# Reading a nanobody interface with a bacterial nucleotidyltransferase

The target is a nucleotidyltransferase, or possibly one domain of it, from the Bacteroidota/Chlorobiota group. The site combines a helix rich in aromatic residues, a neighbouring strand and several polar loops.

Target sequence: MDKKYALNIAKRFSAEIKNIISAENVILFGSYAKGNYHKWSDIDIAIIVKNSNFDYFDIYKKLGAITLKLDTRIEPIIMDRTKDYSGFIESIKKEGIVIRS

Starting nanobody: QVQLVESGGGLVQAGGSLTLSCVASGRTFSGPALGWFRQAPGKEREFVAAIRLINGRTNYADSVKGRFTISRDDAKNTVYLQMNSLKPEETAVYYCAAGLYYRGMERQEGPLYWGQGTQVTVSS

Predicted structure:
């Protein structure tokens, strides 16, 4: 598996989630974005939202069904852009690859 | 903001069992993983177990493998820690935690949200 595959999976994932969550940005980050991945690496996908007024268990259950369909290594991470207290979202935007929703 | 409420702690004899519960609620981000940590008097908080909300994959500290089981009930937004064959050295405050990122929970990296904790006392 390579970076090209991870980008394709991230794009397909971004398309699948349109009816589940209103993402402002979808960003591939982590080892696949940096190029230092290995066989067991997760495919880290940031889902940036304007607000987080939703049921986390419900949303992550629906995301789980999509990962089973596409690739079980997908690690989706929902992030509220108004609550970037640690600067983690800023870091992801800087180092990641924007996929688009 | 996410609210994590633990329950199920108490006093148990060595070799006994307890089930801890953590109810996760709130309209704010709780992250893709829930887990349990513990802190014994005079010690640093240590990882016990985590469960990935996406697919239910679990991870355990070596010291509890085979004796503790983490599980979840999606209908109740609840995560459980079944603790069997308890040892006196497992006396601690047990904390529920929500992690921004699954691998970060194991190493306490990235933003974490904590419950208030529940006391477990294992008598010899």
């Amino acid at each position: 598996m390579d970076k090209k595959y991870a980008l394709n999976i991230a794009k397909r994932f971004s398309a699948e989630i349109k009816n589940i969550i209103s993402a402002e940005n979808v960003i591939l980050f982590g080892s696949y974005a940096k190029g230092n991945y290995h066989k067991w690496s997760d495919i880290d996908i940031a889902i940036i939202v304007k607000n987080s007024n939703f049921d986390y268990f419900d949303i992550y259950k629906k995301l789980g069904a999509i990962t089973l369909k596409l690739d079980t290594r997908i690690e989706p991470i929902i992030m509220d852009r108004t609550k970037d207290y640690s600067g983690f979202i800023e870091s992801i935007k800087k180092e990641g690859i924007v996929i688009r929703s | 903001q996410v609210q994590l409420v633990e329950s199920g702690g108490g006093l148990v004899q060595a070799g006994g069992s307890l089930t801890l519960s953590c109810v996760a609620s709130g309209r704010t981000f709780s992250g893709p993983a829930l887990g349990w940590f513990r802190q014994a008097p005079g010690k640093e908080r240590e990882f016990v177990a985590a469960i990935r909300l996406i697919n239910g994959r679990t991870n355990y500290a070596d010291s509890v493998k085979g004796r503790f089981t983490i599980s979840r009930d999606d209908a109740k937004n609840t995560v459980y820690l079944q603790m069997n064959s308890l040892k006196p050295e497992e006396t601690a405050v047990y904390y529920c935690a929500a992690g921004l990122y699954y691998r970060g929970m194991e190493r306490q990296e990235g933003p974490l949200y904590w419950g208030q904790g529940t006391q477990v006392t294992v008598s010899s």

Numbering runs sequentially along each chain, without an antibody scheme. All structures and binding effects here are computed predictions, not measurements. Each mutant is built on the incumbent, the best design so far, and compared with it.

## 1. Leu53 to Phe

The binder's Leu53, in CDR2, rests against the target's Phe57. With Phe here, the mutant is less likely to bind, by the model. No reliable complex emerges, so crowding by the larger ring is only a guess.

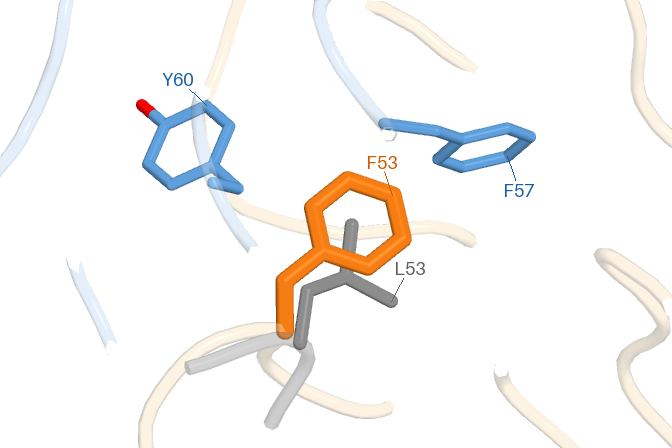
Leu53 to Phe beside the target's Phe57 and Tyr60, with the old side chain gray, the new one orange and target residues blue. Only one of the repeated predictions is pictured each time, with dashes for its possible hydrogen bonds; the text goes by what most predictions agree on, which may be fewer bonds.

## 2. Leu53 to Ser

The same leucine on the target's Phe57 now becomes serine. This replacement is predicted to be tolerated, with no gain, so the incumbent stays. Ser53 finds no lasting partner and the nanobody docks differently, suggesting that the leucine contact is dispensable at this stage.

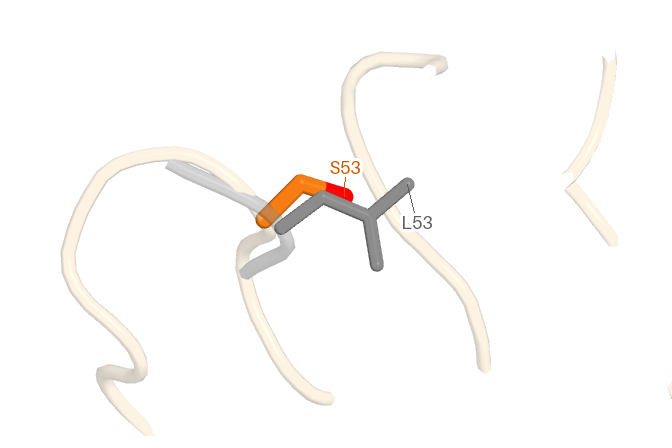
Leu53 to Ser, with the old binder overlaid on the new pose and no target residue near enough to draw.

## 3. Arg27 to Lys, Pro32 to Lys, Arg57 to Met

In CDR1, Arg27 touches the target's Asn53 and Pro32 its Tyr60, while Arg57 of CDR2 grazes its Thr72. Together the replacements are predicted to be damaging. The model cannot place the mutant with confidence, and no single change can be blamed.

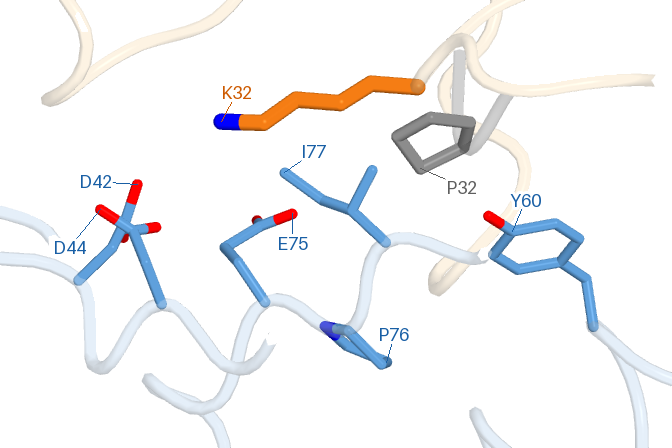
Pro32 to Lys near the target's Tyr60, Glu75, Pro76 and Ile77.

## 4. Pro32 to Tyr

Here only Pro32, which lies against the target's Tyr60, changes. Weaker binding is predicted. The docking is uncertain; a large ring may fit poorly between the target's helix and strand.

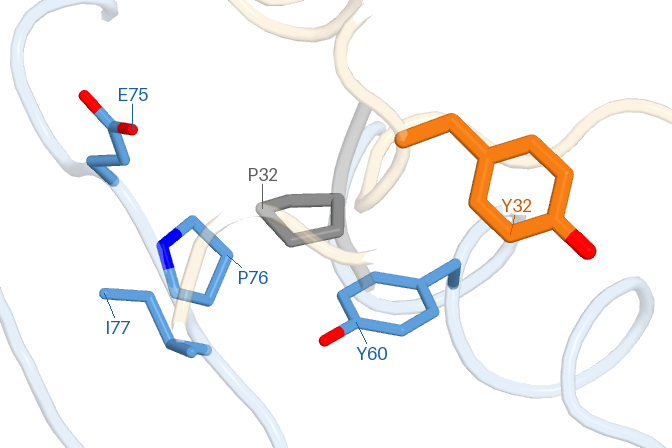
Pro32 to Tyr among the target's Tyr60, Glu75, Pro76 and Ile77.

## 5. Ile54 to Thr

Ile54 of CDR2 sits on the target's Tyr60, Leu63, Gly64 and Pro76. The mutant is predicted to bind more tightly and becomes the incumbent.

Thr54 keeps these partners except Leu63. Elsewhere, the binder's Ser30 backbone gains a hydrogen bond to the target's Tyr60, Leu34 reaches Tyr56, and Phe29 trades Ile78 for Lys83. The benefit may come from this resettling of CDR1 more than from threonine itself.

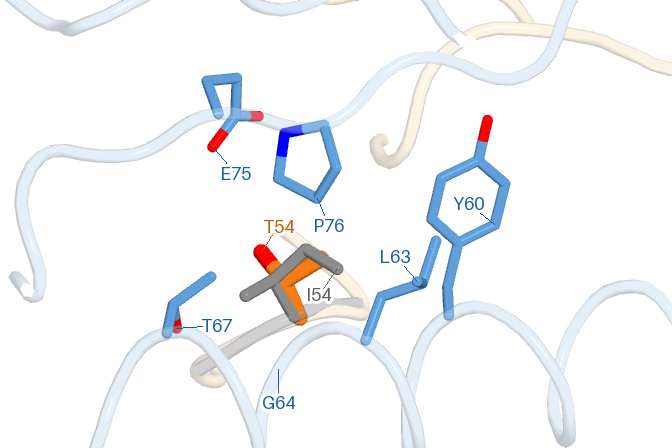
Ile54 to Thr beside the target's Tyr60, Leu63, Gly64 and Pro76.

## 6. Leu53 to Phe, Arg103 to His, Gly110 to Ser

Leu53 now contacts the target's Tyr56 and Phe57. In CDR3, Arg103 forms a salt bridge with the target's Asp42, and Gly110 brushes its Phe88. This mutant is far less likely to bind, by the model, and yields no dependable structure. Phe53 was already unfavorable alone, and mostly neutral histidine probably substitutes poorly in the salt bridge.

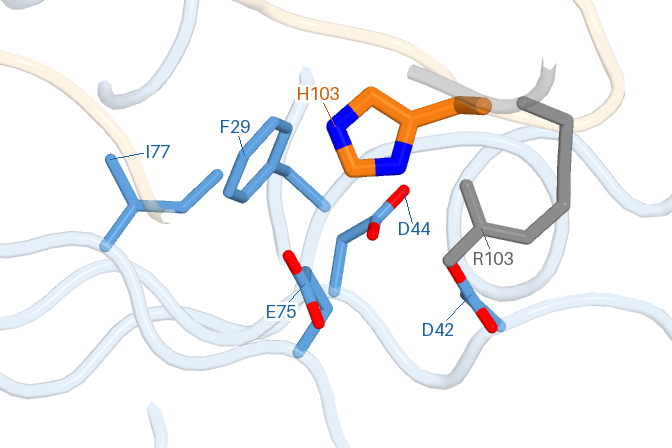
Arg103 to His, overlaid on the earlier pose, near the target's Asp42, Asp44 and Glu75.

## 7. Thr28 to Asn, Pro32 to Asn

Thr28 only skims the target's Ser52 and Tyr56, while Pro32 meets its Tyr60 and Glu75. The pair is predicted to be strongly advantageous and is carried forward.

The nanobody repositions. Asn28 makes a backbone-to-backbone hydrogen bond with the target's Ser52 and also bonds to the backbone of Asn53. Asn32 lies against the target's Tyr60 and Ile77 and hydrogen-bonds to Glu75. Some earlier CDR1 contacts go, but Ser30 gains a bond to the target's Asp80 backbone, and Gly31 one to Tyr60. Short amides plausibly suit these exposed polar groups, though neither replacement is isolated.

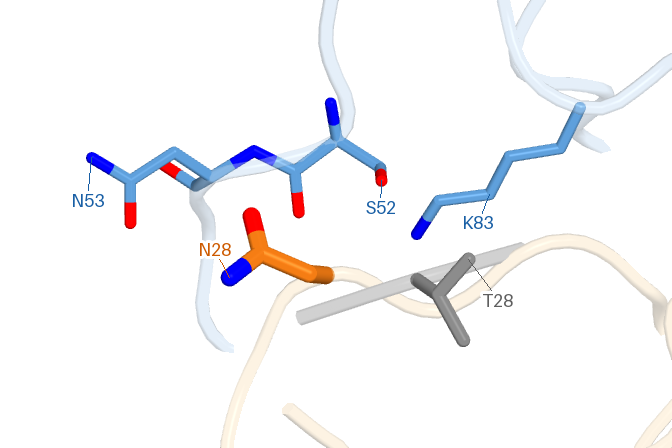
Thr28 to Asn near the target's Ser52, Asn53 and Lys83.

## 8. Arg27 to His, Gly31 to Phe

Arg27 hydrogen-bonds to the target's Asn53 and leans on its Phe54. The Gly31 backbone bonds to the target's Tyr60 and to the backbone of Ile78. The model predicts much weaker binding.

His27 makes only glancing contact. Phe31 reaches the target's Tyr56 and keeps the Tyr60 bond but loses the one to Ile78. New packing apparently cannot make up for the lost hydrogen bonds.

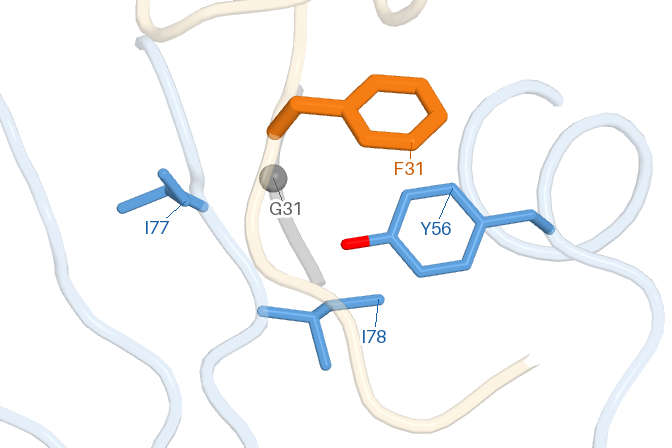
Gly31 to Phe beside the target's Tyr56, Ile77 and Ile78.

## 9. Asn32 to Leu

Asn32 touches the target's Tyr60 and Ile77 and hydrogen-bonds to its Glu75. Leucine is predicted to be severely damaging, leaving no trustworthy complex. It is similar in size but lacks the amide, which suggests that hydrogen bonding matters here.

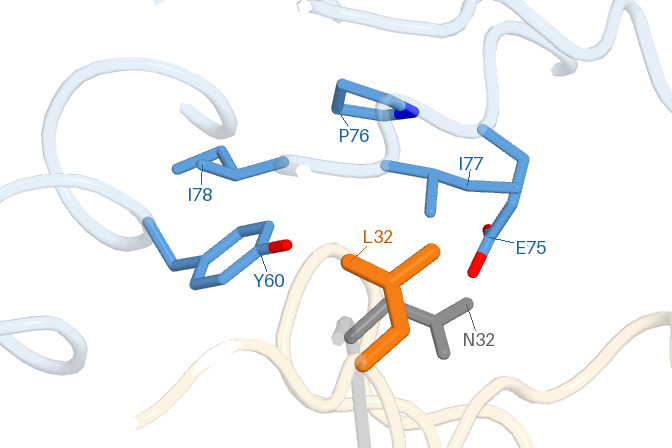
Asn32 to Leu among the target's Tyr60, Glu75, Pro76 and Ile77.

## 10. Thr54 to Trp, Tyr101 to Leu, Pro111 to Ala

Thr54 by now touches just the target's Pro76. In CDR3, Tyr101 grazes its Ile77 and Pro111 has no regular partner. By the model this mutant is more likely to bind, and it takes over as incumbent.

Trp54 spreads across the target's Tyr60, Gly64, Glu75 and Pro76 and hydrogen-bonds to the Ile74 backbone. As the docking adjusts, the binder's Asn32 bonds to the target's Pro76 backbone, Asn28 meets Asp80, and Arg27 loses some contacts. Leu101 and Ala111 make no consistent contact. The indole, offering both a broad face and an NH donor, is the likeliest contributor, but it is not tested alone.

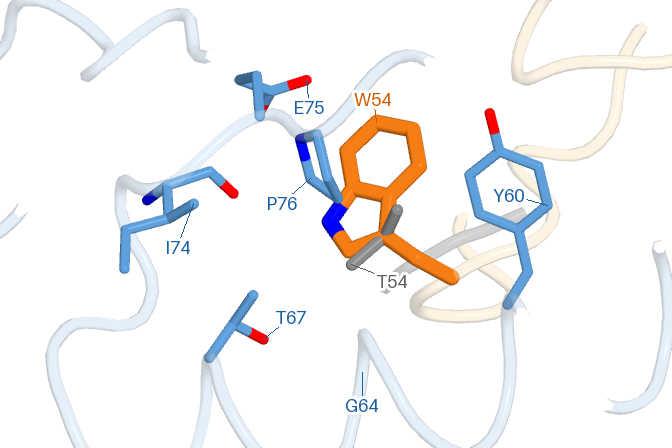
Thr54 to Trp with the target's Tyr60, Gly64, Ile74, Glu75 and Pro76.

## 11. Asn32 to Pro, Trp54 to Ile

Both positions return to their starting residues. Asn32 currently bonds to the backbone of the target's Pro76, and Trp54 to that of Ile74. A large drop in affinity is predicted.

In an altered orientation, Pro32 still touches the target's Tyr60 and Ile77, and Ile54 recovers its original partners, but neither side chain can donate a hydrogen bond. Packing alone seems insufficient, even with a new salt bridge from the binder's Arg57 to the target's Asp42.

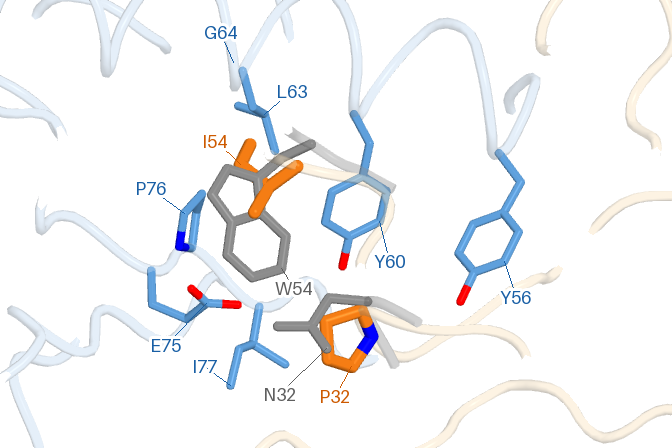
Trp54 to Ile and Asn32 to Pro near the target's Tyr60, Leu63, Pro76 and Ile77.

## 12. Phe29 to Tyr, Ser30 to Gly, Leu112 to Arg

Phe29 lies against the target's Tyr56 and bonds to it through its own backbone. Ser30 touches the target's Met79 and bonds to the Asp80 backbone, while Leu112 has no settled partner. The mutant is predicted to bind more weakly.

Tyr29 hardly reaches the target's Tyr56, whose hydrogen bond passes to Gly30, and Arg112 finds its Tyr85. The Asp80 contacts and Gly31's bond to Ile78 disappear, so CDR1 has probably loosened from the strand.

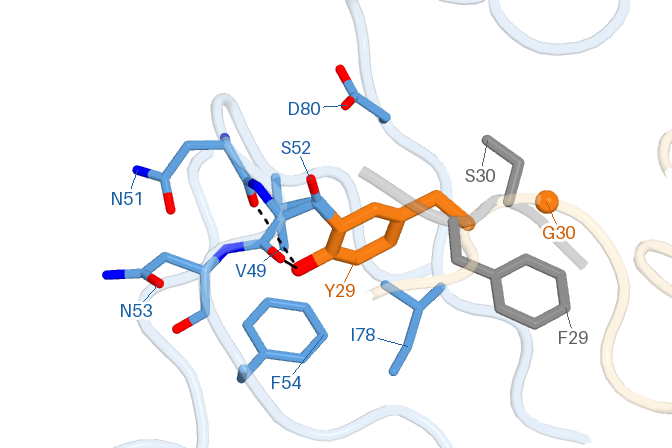
Phe29 to Tyr and Ser30 to Gly near the target's Ser52, Asn53, Ile78 and Asp80.

## 13. Leu53 to Arg

Leu53 now nestles against the target's Phe57 and Tyr60. Arginine is predicted to be highly damaging. No convincing arrangement results, but a long, charged side chain plausibly fits badly against these rings.

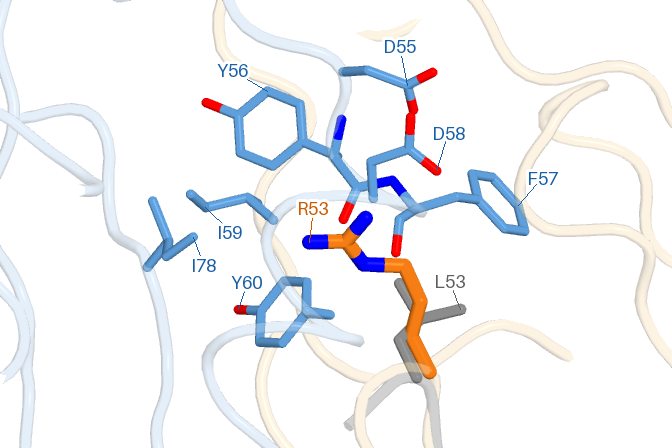
Leu53 to Arg, overlaid on the earlier pose, by the target's Tyr56, Phe57 and Tyr60.

## 14. Phe29 to Ser, Asn32 to Tyr, Arg103 to Tyr

Phe29 contacts the target's Tyr56, Asn32 bonds to its Pro76 backbone, and Arg103 pairs with its Asp42 and Asp44. The model finds this mutant far less likely to bind and cannot dock it reliably. An aromatic ring, an amide and a charge vanish together, so their costs cannot be separated.

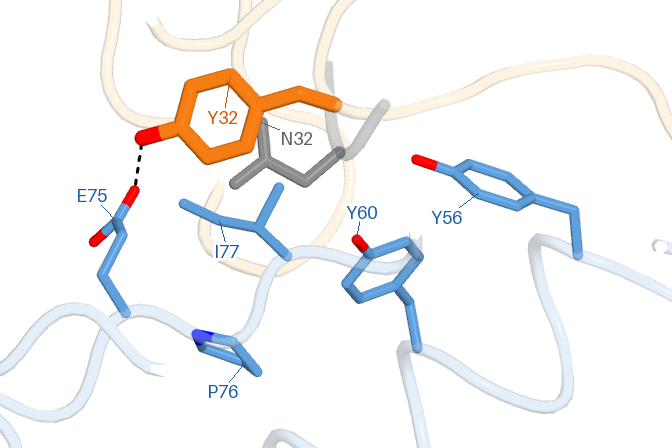
Asn32 to Tyr among the target's Tyr56, Tyr60, Pro76 and Ile77.

## 15. Gly31 to Arg, Arg103 to Tyr

Gly31 holds the target's Tyr60 and Ile78 through backbone bonds, and Arg103 bridges its Asp42 and Asp44. Predicted binding is much weaker, with no credible complex to inspect. Added bulk at position 31 and lost charge at 103 could each contribute.

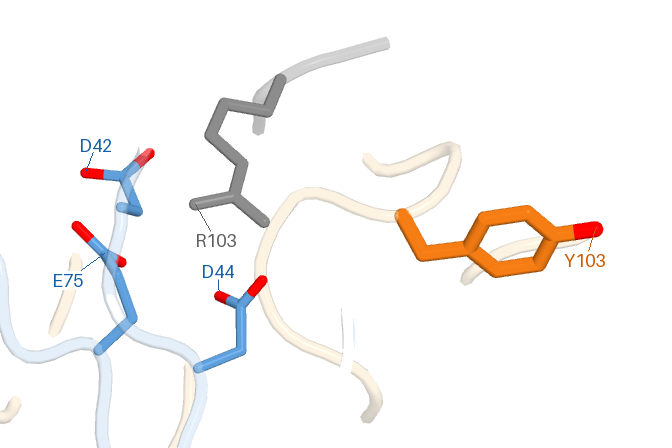
Arg103 to Tyr, overlaid on the earlier pose, facing the target's Asp42, Asp44 and Glu75.

## 16. Gly31 to Ala

This replacement adds only a methyl group to the glycine bonded to the target's Tyr60 and Ile78. It is predicted to be very damaging.

Ala31 loses both bonds and merely brushes the target's Tyr56 and Tyr60, while Asn28 and Ser30 let go of its Asp80. Glycine probably allows a close approach or backbone conformation that other residues cannot.

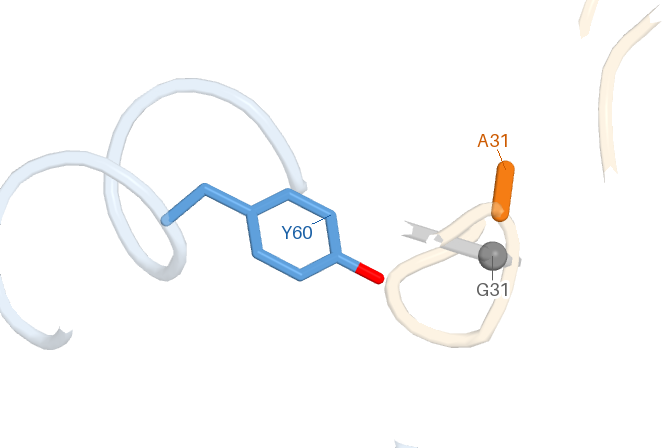
Gly31 to Ala near the target's Tyr60, with the old binder overlaid on the new pose.

## 17. Arg27 to Tyr

Arg27 both touches and hydrogen-bonds to the target's Asn53. With tyrosine, the nanobody is predicted to bind more weakly. Tyr27 keeps the contact without the bond, suggesting that arginine's flexible reach and donor groups suit this polar loop.

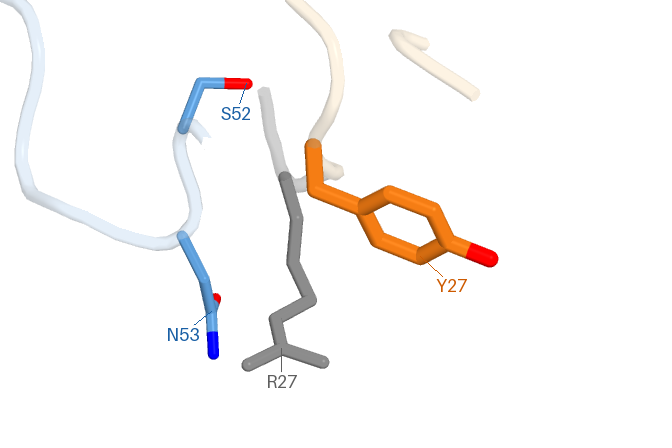
Arg27 to Tyr beside the target's Ser52 and Asn53.

## 18. Phe29 to Tyr, Gly31 to Pro, Asn32 to Asp

These CDR1 residues engage the target's Tyr56, its Tyr60 and Ile78, and its Pro76 backbone, respectively. The mutant is much less likely to bind, by the model, and its placement is unresolved. Proline lacks a backbone NH, and aspartate exchanges a donor for a negative charge near the target's Glu75; either could be responsible.

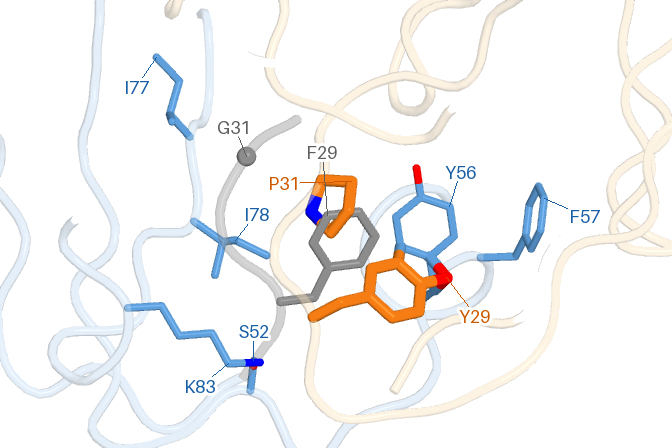
Phe29 to Tyr and Gly31 to Pro near the target's Tyr56, Phe57, Ile77 and Ile78.

## What this target wants

The overall best is mutant 10, carrying Asn28, Asn32, Trp54, Leu101 and Ala111. It is predicted to bind far more tightly than the start, with a confidently modelled interface.

Final nanobody: QVQLVESGGGLVQAGGSLTLSCVASGRNFSGNALGWFRQAPGKEREFVAAIRLWNGRTNYADSVKGRFTISRDDAKNTVYLQMNSLKPEETAVYYCAAGLLYRGMERQEGALYWGQGTQVTVSS

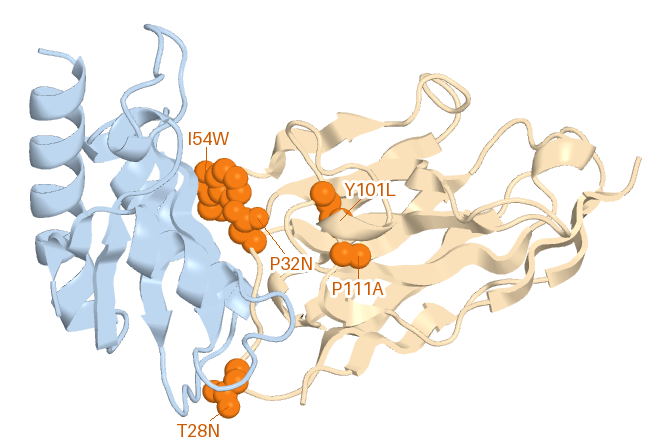
The final complex, with the target pale blue, the binder pale orange and side chains that differ from the start as orange spheres.

The predictions favor a CDR1 that fits closely and hydrogen-bonds to the target's strand. The clearest preferences are glycine at binder position 31, paired with the target's Ile78, and a small neutral donor, asparagine, at 32. Arg27 suits the target's Asn53. Asn28, Phe29 and Ser30 engage its Tyr56 and Asp80, although they were changed only in combinations.

Around that loop, the model favors a broad aromatic donor, Trp54, over the target's Tyr60, Gly64 and Pro76. The binder's Leu34, Leu53 and framework residues Asp74, Asn77 and Val79 surround the target's Phe57. Positive Arg103 complements the target's Asp42 and Asp44, though its contribution is never isolated.

The predictions argue against adding a side chain at binder position 31, bulky or purely hydrophobic residues at 32, Phe or Arg at 53, and trading hydrogen bonds for packing alone.